Interviewer: The starting design is an 85-residue minibinder: NPPPPMSAEEVREIVEDVFSEALGPVEVEVWDKGGNGHTFRAPAGPLELMGMADNLSADELEEQVEEIAEIAREELEEAAAARRQ

Its target is a bacterial DNA binding domain-containing protein of the excisionase family: MEQYTVEQAAAVLGLHVKTVRNYVRDGRLPAVRVGKRYRIAKDDLAALAGMPPDEAIAPRRAEVSCIVQVDGLSRPELDRVSTMVLGALSGRPSGLRVEFVYDEERAHLKIIVLGGLEESAQVLRVIDALVKE

Computed backbone of the complex, before any changes:
């Protein structure tokens, strides 16, 4: 195999797929986009595998991964919350990701927030204000 | 330089591919929200999944929707347990 997908590279390196994606995004692991997928050359993967993981870590970064669960939220309330939260993120090069999983029958919403510490804290405050209404 | 923005069709293909593999066949709707931002929505059984695709590469979007799919599987199990009552 002369080229690897991100998933295959993660398996070979013994790393989580997210870690390998971060390496590609940060430029530590060269990759070429082919269609919708990245391809990683065998030699570049081998070069990365020879680096100690701790020494390869760039400057300190803090990342948030959290789920906010809201019960008793009707469909119109979901529409308002999702519009306000997604609108607050629009046009920002923040790298923050916010997703929603909603079960209308149970009126049960999970909001997934992934990203930097400061940006996540700001979004969490917005969510708090919206759900207290 | 940041990567070029994905089109709505590119977003739809990625999200649909990931959700369909993880959750069974789904149809994904994508809306433009001004600028180069997109939101997506996909029904998955009793659930509705939503997210955004602003300023993401294809790999970043794929990672995001894979995490949603895992959470959706957990929610489907919770919903099924609730119906047994």
């Amino acid at each position: 195999m002369e080229q690897y997908t991100v998933e295959q590279a993660a398996a070979v390196l013994g790393l989580h797929v997210k870690t390998v994606r971060n390496y590609v995004r940060d430029g530590r692991l060269p990759a070429v986009r082919v269609g919708k997928r990245y391809r990683i050359a065998k030699d570049d993967l081998a070069a990365l595998a020879g680096m100690p993981p701790d020494e390869a870590i760039a400057p300190r970064r803090a990342e948030v991964s959290c789920i906010v669960q809201v019960d008793g939220l009707s469909r119109p309330e979901l529409d308002r919350v999702s519009t306000m939260v997604l609108g607050a993120l629009s046009g920002r090069p923040s790298g923050l990701r916010v997703e929603f999983v909603y079960d209308e029958e149970r009126a049960h919403l999970k909001i997934i927030v992934l990203g930097g510490l400061e940006e996540s804290a700001q979004v969490l405050r917005v969510i708090d204000a919206l759900v207290k209404e | 330089n940041p990567p070029p923005p994905m089109s709505a069709e590119e977003v739809r293909e990625i999200v649909e591919d990931v959700f369909s593999e993880a959750l069974g066949p789904v149809e994904v709707e994508v809306w433009d929200k001004g600028g180069n931002g997109h939101t997506f929505r996909a029904p998955a059984g009793p659930l509705e999944l939503m997210g955004m695709a602003d300023n993401l590469s294809a790999d970043e979007l794929e990672e995001q929707v894979e995490e949603i799919a895992e959470i959706a599987r957990e929610e489907l199990e919770e919903a099924a347990a609730a119906r047994r009552q």

How does the binder sit?

Designer: Every structure and binding outcome here is predicted, and none is measured. The binder's third strand pairs with a target strand, through backbone hydrogen bonds from E48 and M50 to target Y102 and F100. Its second helix lies across the target's sheet, with salt bridges around the edges.

Interviewer: The first mutant is I71->F. What happens?

Designer: Binder I71, on that helix, rests against target I67 and I112. The mutant scores above the start and becomes the parent sequence. The pose shifts, and the ring reaches target V101 and K110 as well, probably covering this largely nonpolar patch more fully.

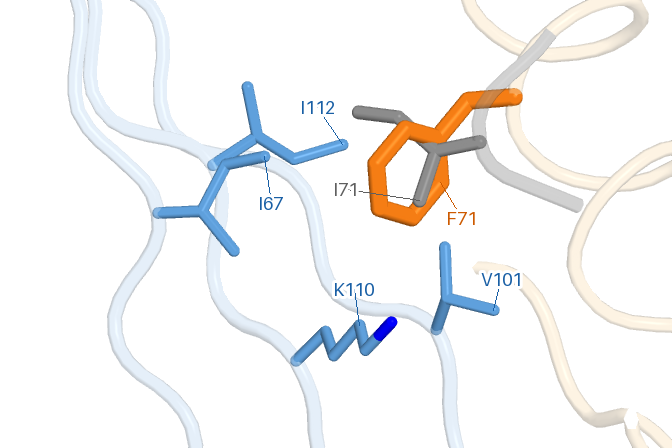
I71->F, with the old side chain gray, the new one orange, and target I67, V101, K110 and I112 blue. Dashes in these pictures mark polar contacts in a single prediction; the text goes by what most predictions agree on, which may be fewer bonds.

Interviewer: What about L47->W + M50->F, both on the third strand?

Designer: L47 touches target D103, and M50 lies against target S82 and F100. The predicted loss is large. The mutant has no reliable placement, so its contacts can't be read. Two bulky rings may disrupt the strand pairing, but neither can be blamed alone.

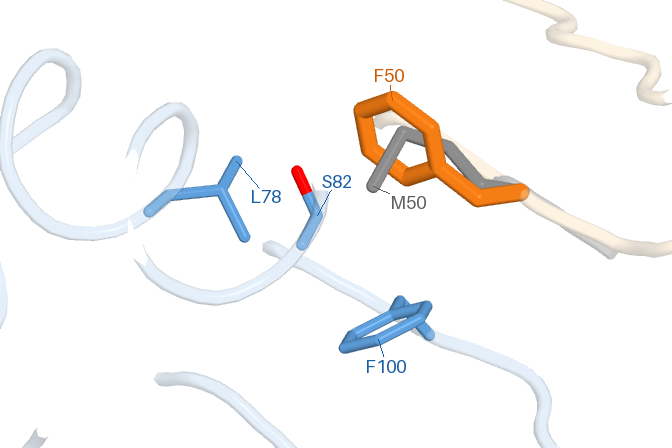
M50->F, laid onto the parent's pose, beside target L78, S82 and F100.

Interviewer: And E48->I, on the same strand?

Designer: E48 forms a salt bridge with target R75. The modelled interaction gets much stronger, and the substitution is carried forward. Isoleucine keeps the backbone bond and nestles against target R75 and Y102, while binder P46 gains a backbone bond to target E104. A branched, strand-favoring side chain probably suits the tyrosine ring and arginine's hydrocarbon stem.

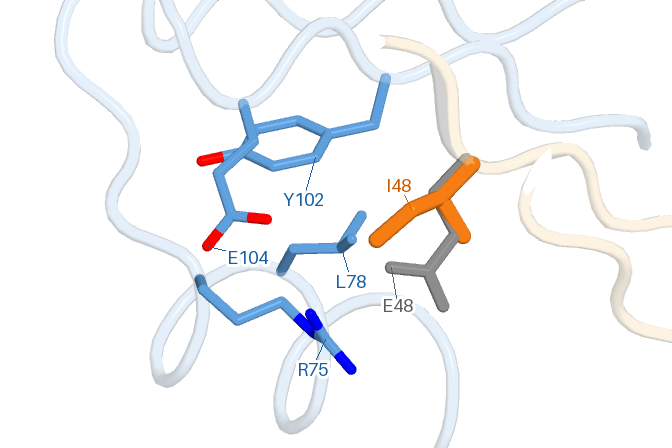
E48->I among target R75, L78, Y102 and E104.

Interviewer: How does G37->T fare?

Designer: G37, in the second strand, has no consistent target contact. This mutant scores below the parent sequence. Threonine grazes target S90, but binder K33 loses a hydrogen bond to target L89's backbone, and binder M52 leaves target L86. The added side chain may unsettle its neighbors.

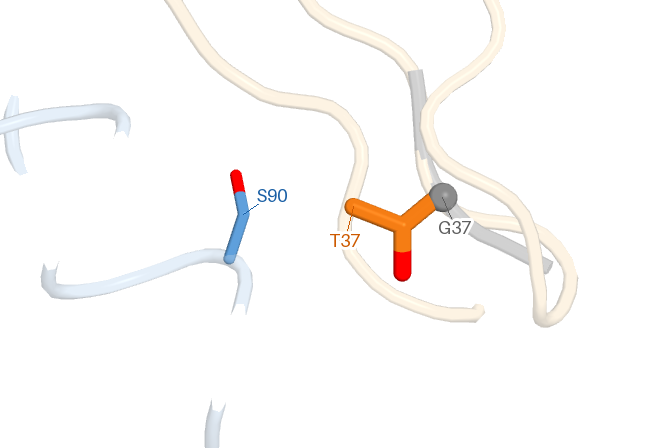
G37->T near target S90.

Interviewer: What does L47->M do?

Designer: L47 leans on target D103. The modelled interaction is essentially unchanged, so leucine stays. Methionine keeps that contact and adds target Y102, apparently doing much the same nonpolar job.

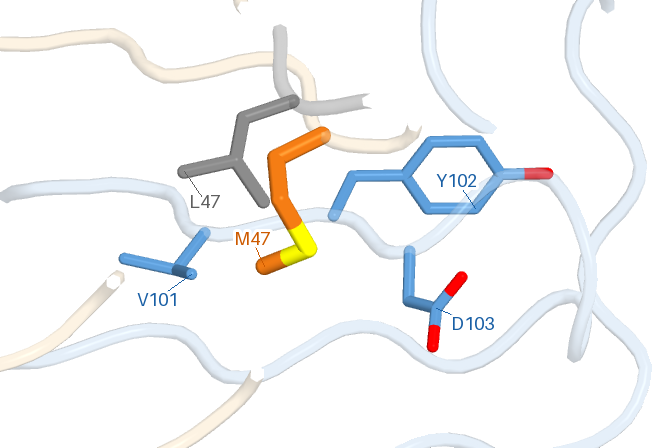
L47->M beside target V101, Y102 and D103.

Interviewer: And N55->M?

Designer: N55 sits in a loop and just brushes target P93. There is no clear predicted gain or loss, and it isn't kept. Methionine settles against the proline, but that contact may be too peripheral to matter.

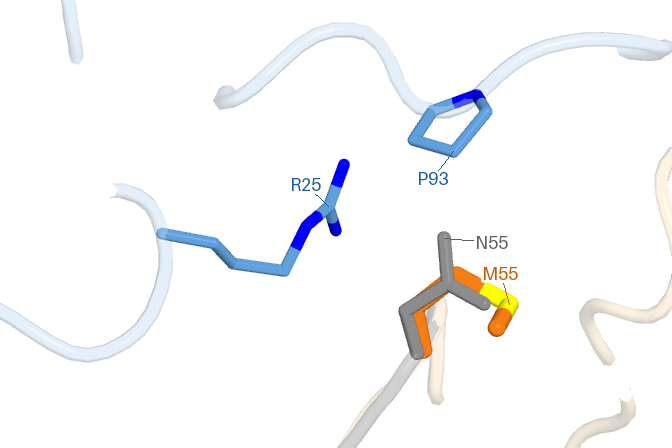
N55->M with target R25 and P93.

Interviewer: On the second helix, what about E75->Q?

Designer: E75 makes a salt bridge with target K110. The mutant scores about level with the parent sequence, which stands. Glutamine hydrogen-bonds to the same lysine, so a neutral polar partner seems sufficient.

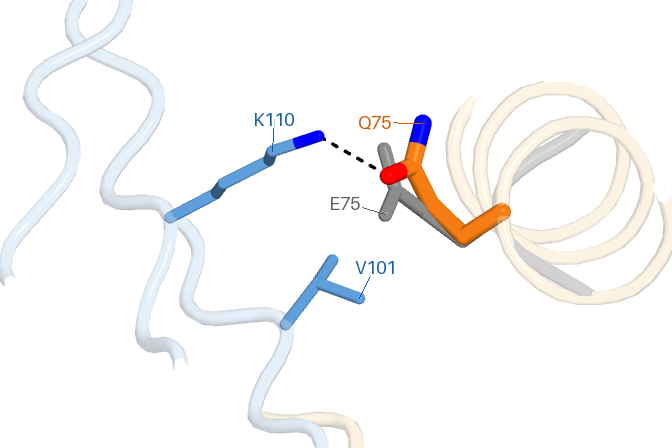
E75->Q next to target V101 and K110.

Interviewer: What comes of G51->M?

Designer: G51, in the pairing strand, lightly touches target V98 and E99. The modelled interaction gets far weaker. Methionine presses on target E99, while binder K33 and T39 lose their contacts with target L89 and L86. There is probably too little room for a long side chain here.

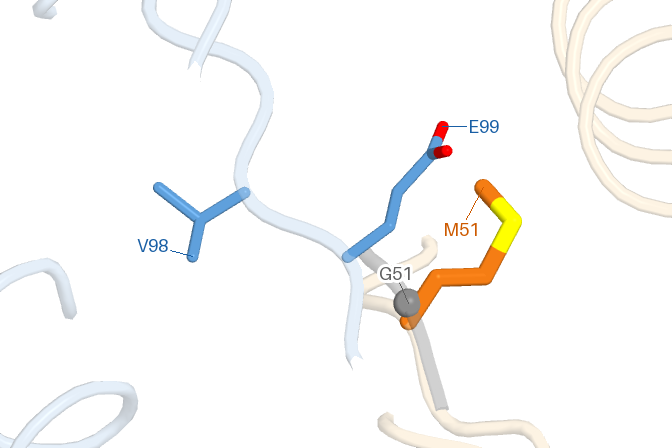
G51->M opposite target V98 and E99.

Interviewer: And Q64->K?

Designer: Q64, on the second helix, lies against target R97 and hydrogen-bonds to it. The result is a large predicted loss. Lysine still touches the arginine, but replaces that bond with a positive charge beside another, which likely repels.

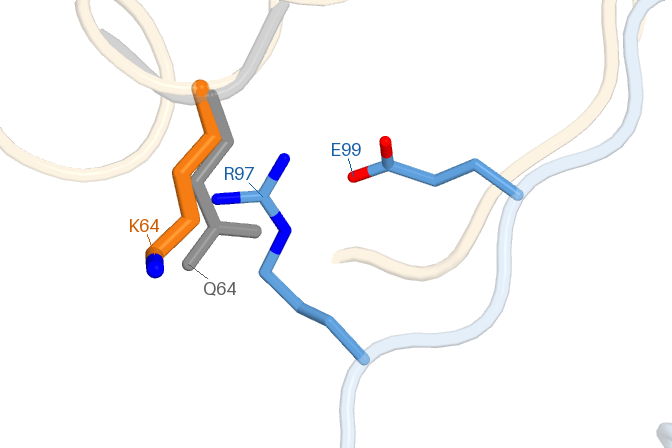
Q64->K beside target R97 and E99.

Interviewer: What about its neighbor, E63->Q?

Designer: In the parent sequence, E63 has no stable target partner. The prediction hardly moves, and glutamate stays. Glutamine finds no partner either, which probably explains the indifference.

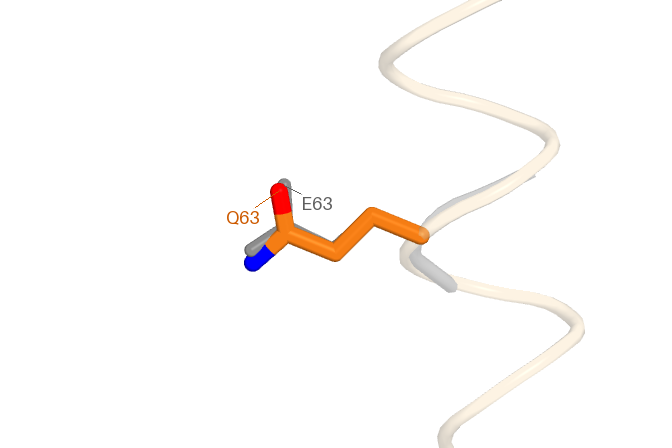
E63->Q, with no target residue close enough to draw.

Interviewer: How does P46->K compare?

Designer: P46, in the loop before the third strand, has that backbone bond to target E104. The mutant scores about the same and is set aside. Lysine makes a salt bridge with target E105 instead, perhaps trading one polar contact for another of similar worth.

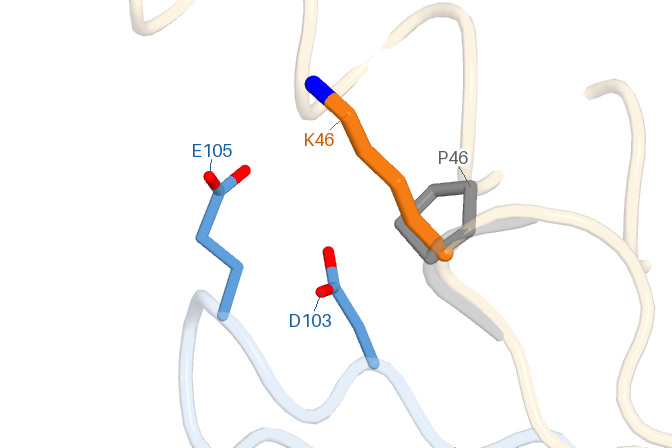
P46->K near target D103 and E105.

Interviewer: What happens with G37->T + P43->Y?

Designer: Both sit in the second strand, without steady target contacts. The pair brings a predicted gain, and both enter the parent sequence. T37 has no lasting contact and Y43 only skims target R75. Elsewhere some contacts go, while binder E75 and A79 meet target D103 and R106. Since G37->T alone scores below the same parent, tyrosine likely makes the difference, though its own contact hardly explains how.

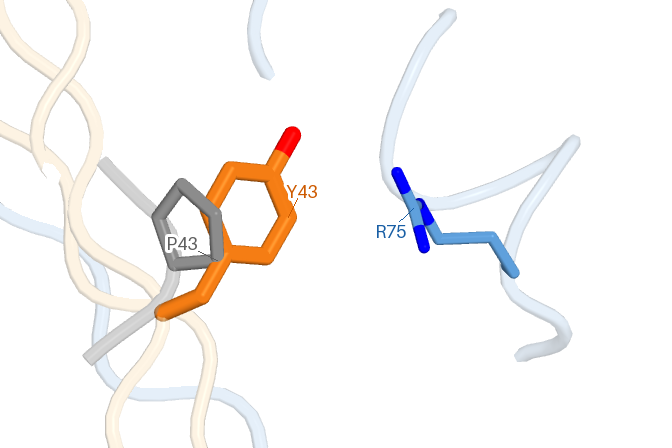
P43->Y near target R75.

Interviewer: And L47->K?

Designer: L47 still rests on target D103. The modelled interaction gets weaker. Lysine forms a salt bridge with that aspartate, but binder E75 loses its bridge to target R106 and its packing against target V101 and D103. The new charge pair may cost more nearby than it supplies.

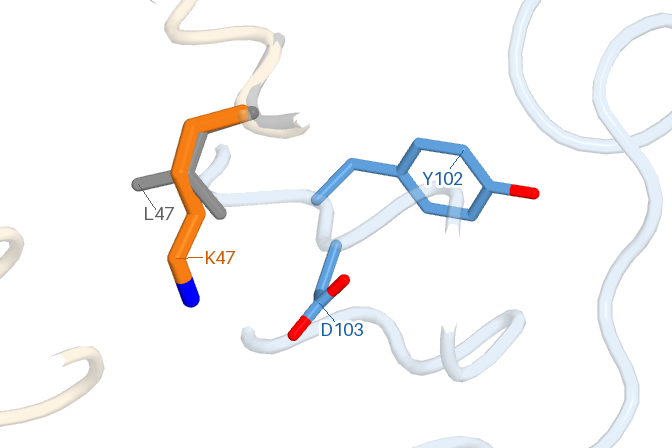
L47->K beside target Y102 and D103.

Interviewer: What about I68->N + F71->I?

Designer: On the second helix, I68 touches target E99, and F71 now spans target V34, G35, I67 and I112. This mutant scores below the parent sequence. N68 keeps its partner, but I71 retains only target I112. Losing the ring's reach is a plausible cause, consistent with the first mutant, though asparagine may contribute too.

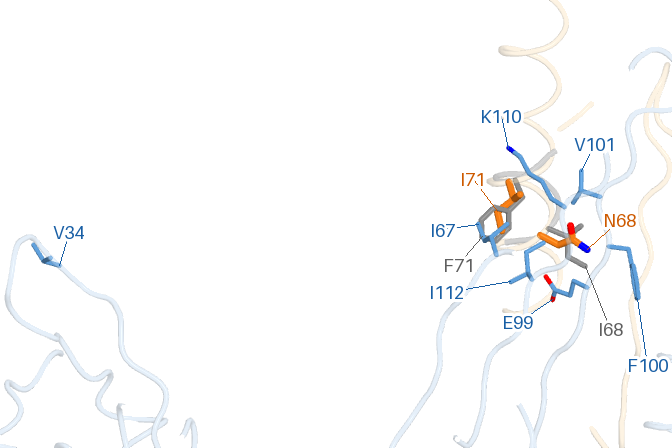
I68->N + F71->I facing target residues including V34, I67, E99 and I112.

Interviewer: And I68->L alone?

Designer: I68's partner is again target E99. The modelled interaction holds about steady, so isoleucine remains. Leucine meets the same glutamate, suggesting that either nonpolar shape fits.

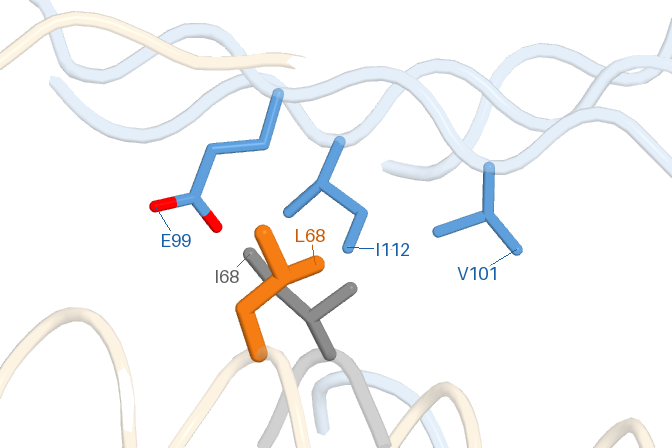
I68->L with target E99, V101 and I112.

Interviewer: What does A72->L do?

Designer: A72, on the same helix, makes glancing contact with target V101. The mutant scores far below the parent sequence. Leucine pushes against the valine, the pose shifts, and binder I48 and E75 come away from target L78 and V101. The extra bulk probably acts as a wedge.

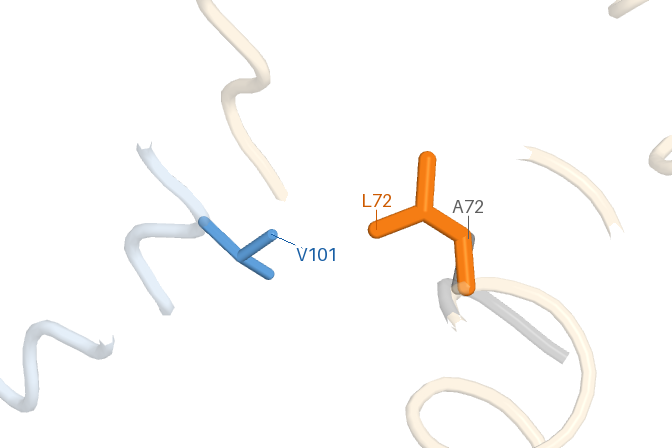
A72->L facing target V101.

Interviewer: How about L49->F?

Designer: L49 meets target V101 from the third strand. A large predicted loss follows. Phenylalanine still touches the valine, but binder I48 loses target L78 and binder K33 loses target S90. The ring seems too big to let the binder seat as before.

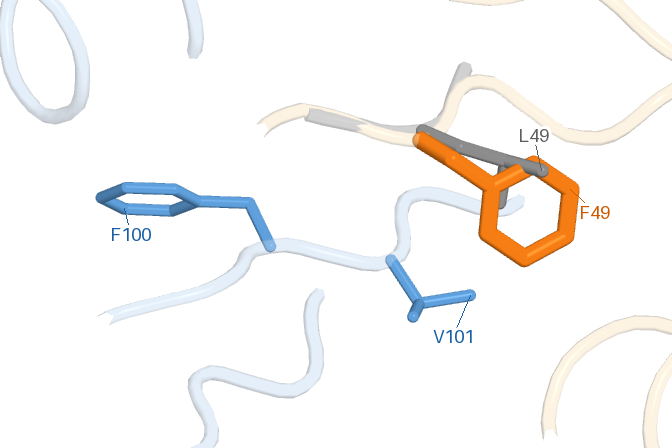
L49->F beside target F100 and V101.

Interviewer: And I48->L + A79->E?

Designer: I48 contacts target R75, L78 and Y102, while A79, on the second helix, touches target R106. Together the substitutions weaken the modelled interaction. Leucine keeps isoleucine's partners, whereas glutamate lands near the target's acidic D103 and E105. Repulsion is plausible, but neither substitution is examined alone.

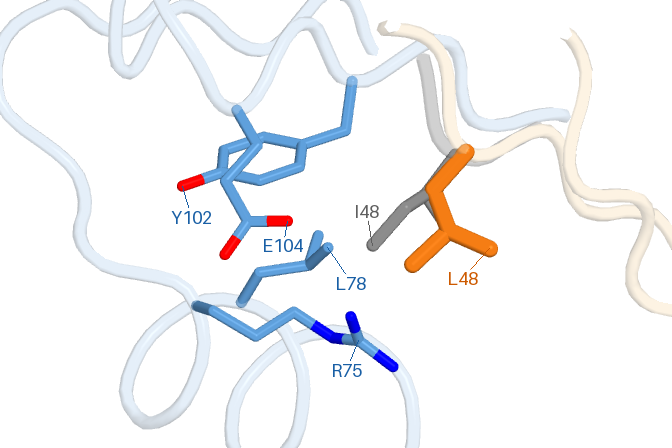
I48->L among target R75, L78, Y102 and E104.

Interviewer: What about P46->H + M50->W?

Designer: P46 contacts target E104 and E105, and M50 fits against target L78, S82 and F100. The pair gives a predicted loss. Histidine preserves proline's contacts, tryptophan exchanges target L78 for V98, and binder M52 loses target L89. Tryptophan may fit less well than flexible methionine, although the two substitutions' effects can't be separated.

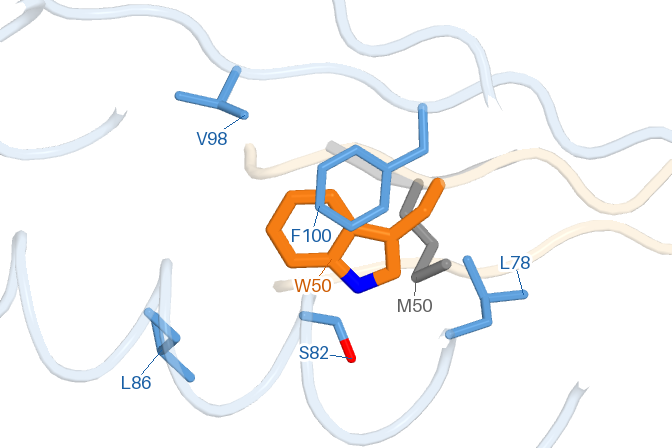
M50->W among target L78, S82, L86, V98 and F100.

Interviewer: Which design ranks highest overall?

Designer: The one carrying G37->T + P43->Y + E48->I + I71->F. It scores far above the start, with a confidently predicted interface. Its sequence is: NPPPPMSAEEVREIVEDVFSEALGPVEVEVWDKGGNTHTFRAYAGPLILMGMADNLSADELEEQVEEIAEFAREELEEAAAARRQ

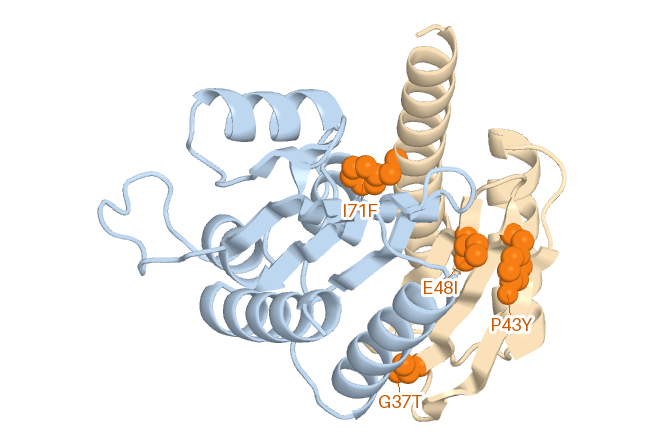
The whole final complex, with the target pale blue, the binder pale orange and side chains that differ from the start as orange spheres.

Interviewer: So what does this target want from a binder?

Designer: The predictions favor a strand paired with target F100 and Y102 and carrying moderately sized nonpolar side chains: leucine or methionine at binder position 47, isoleucine at 48, leucine at 49 and probably methionine at 50. On the binder's helix, they favor phenylalanine at 71 over target I67 and I112, glutamine at 64 beside target R97, isoleucine or leucine at 68, and glutamate or glutamine at 75 facing target K110. Binder T37 is favored only in company with Y43.

They argue against bulk at binder positions 51 and 72, where glycine and alanine fit, against phenylalanine at 49, and against lysine at 47 or 64. Rings at 50 and an acid at 79 are also suspect, though that evidence comes only from paired substitutions. An added contact, even a salt bridge, can come with a predicted loss when the surrounding interface gives way.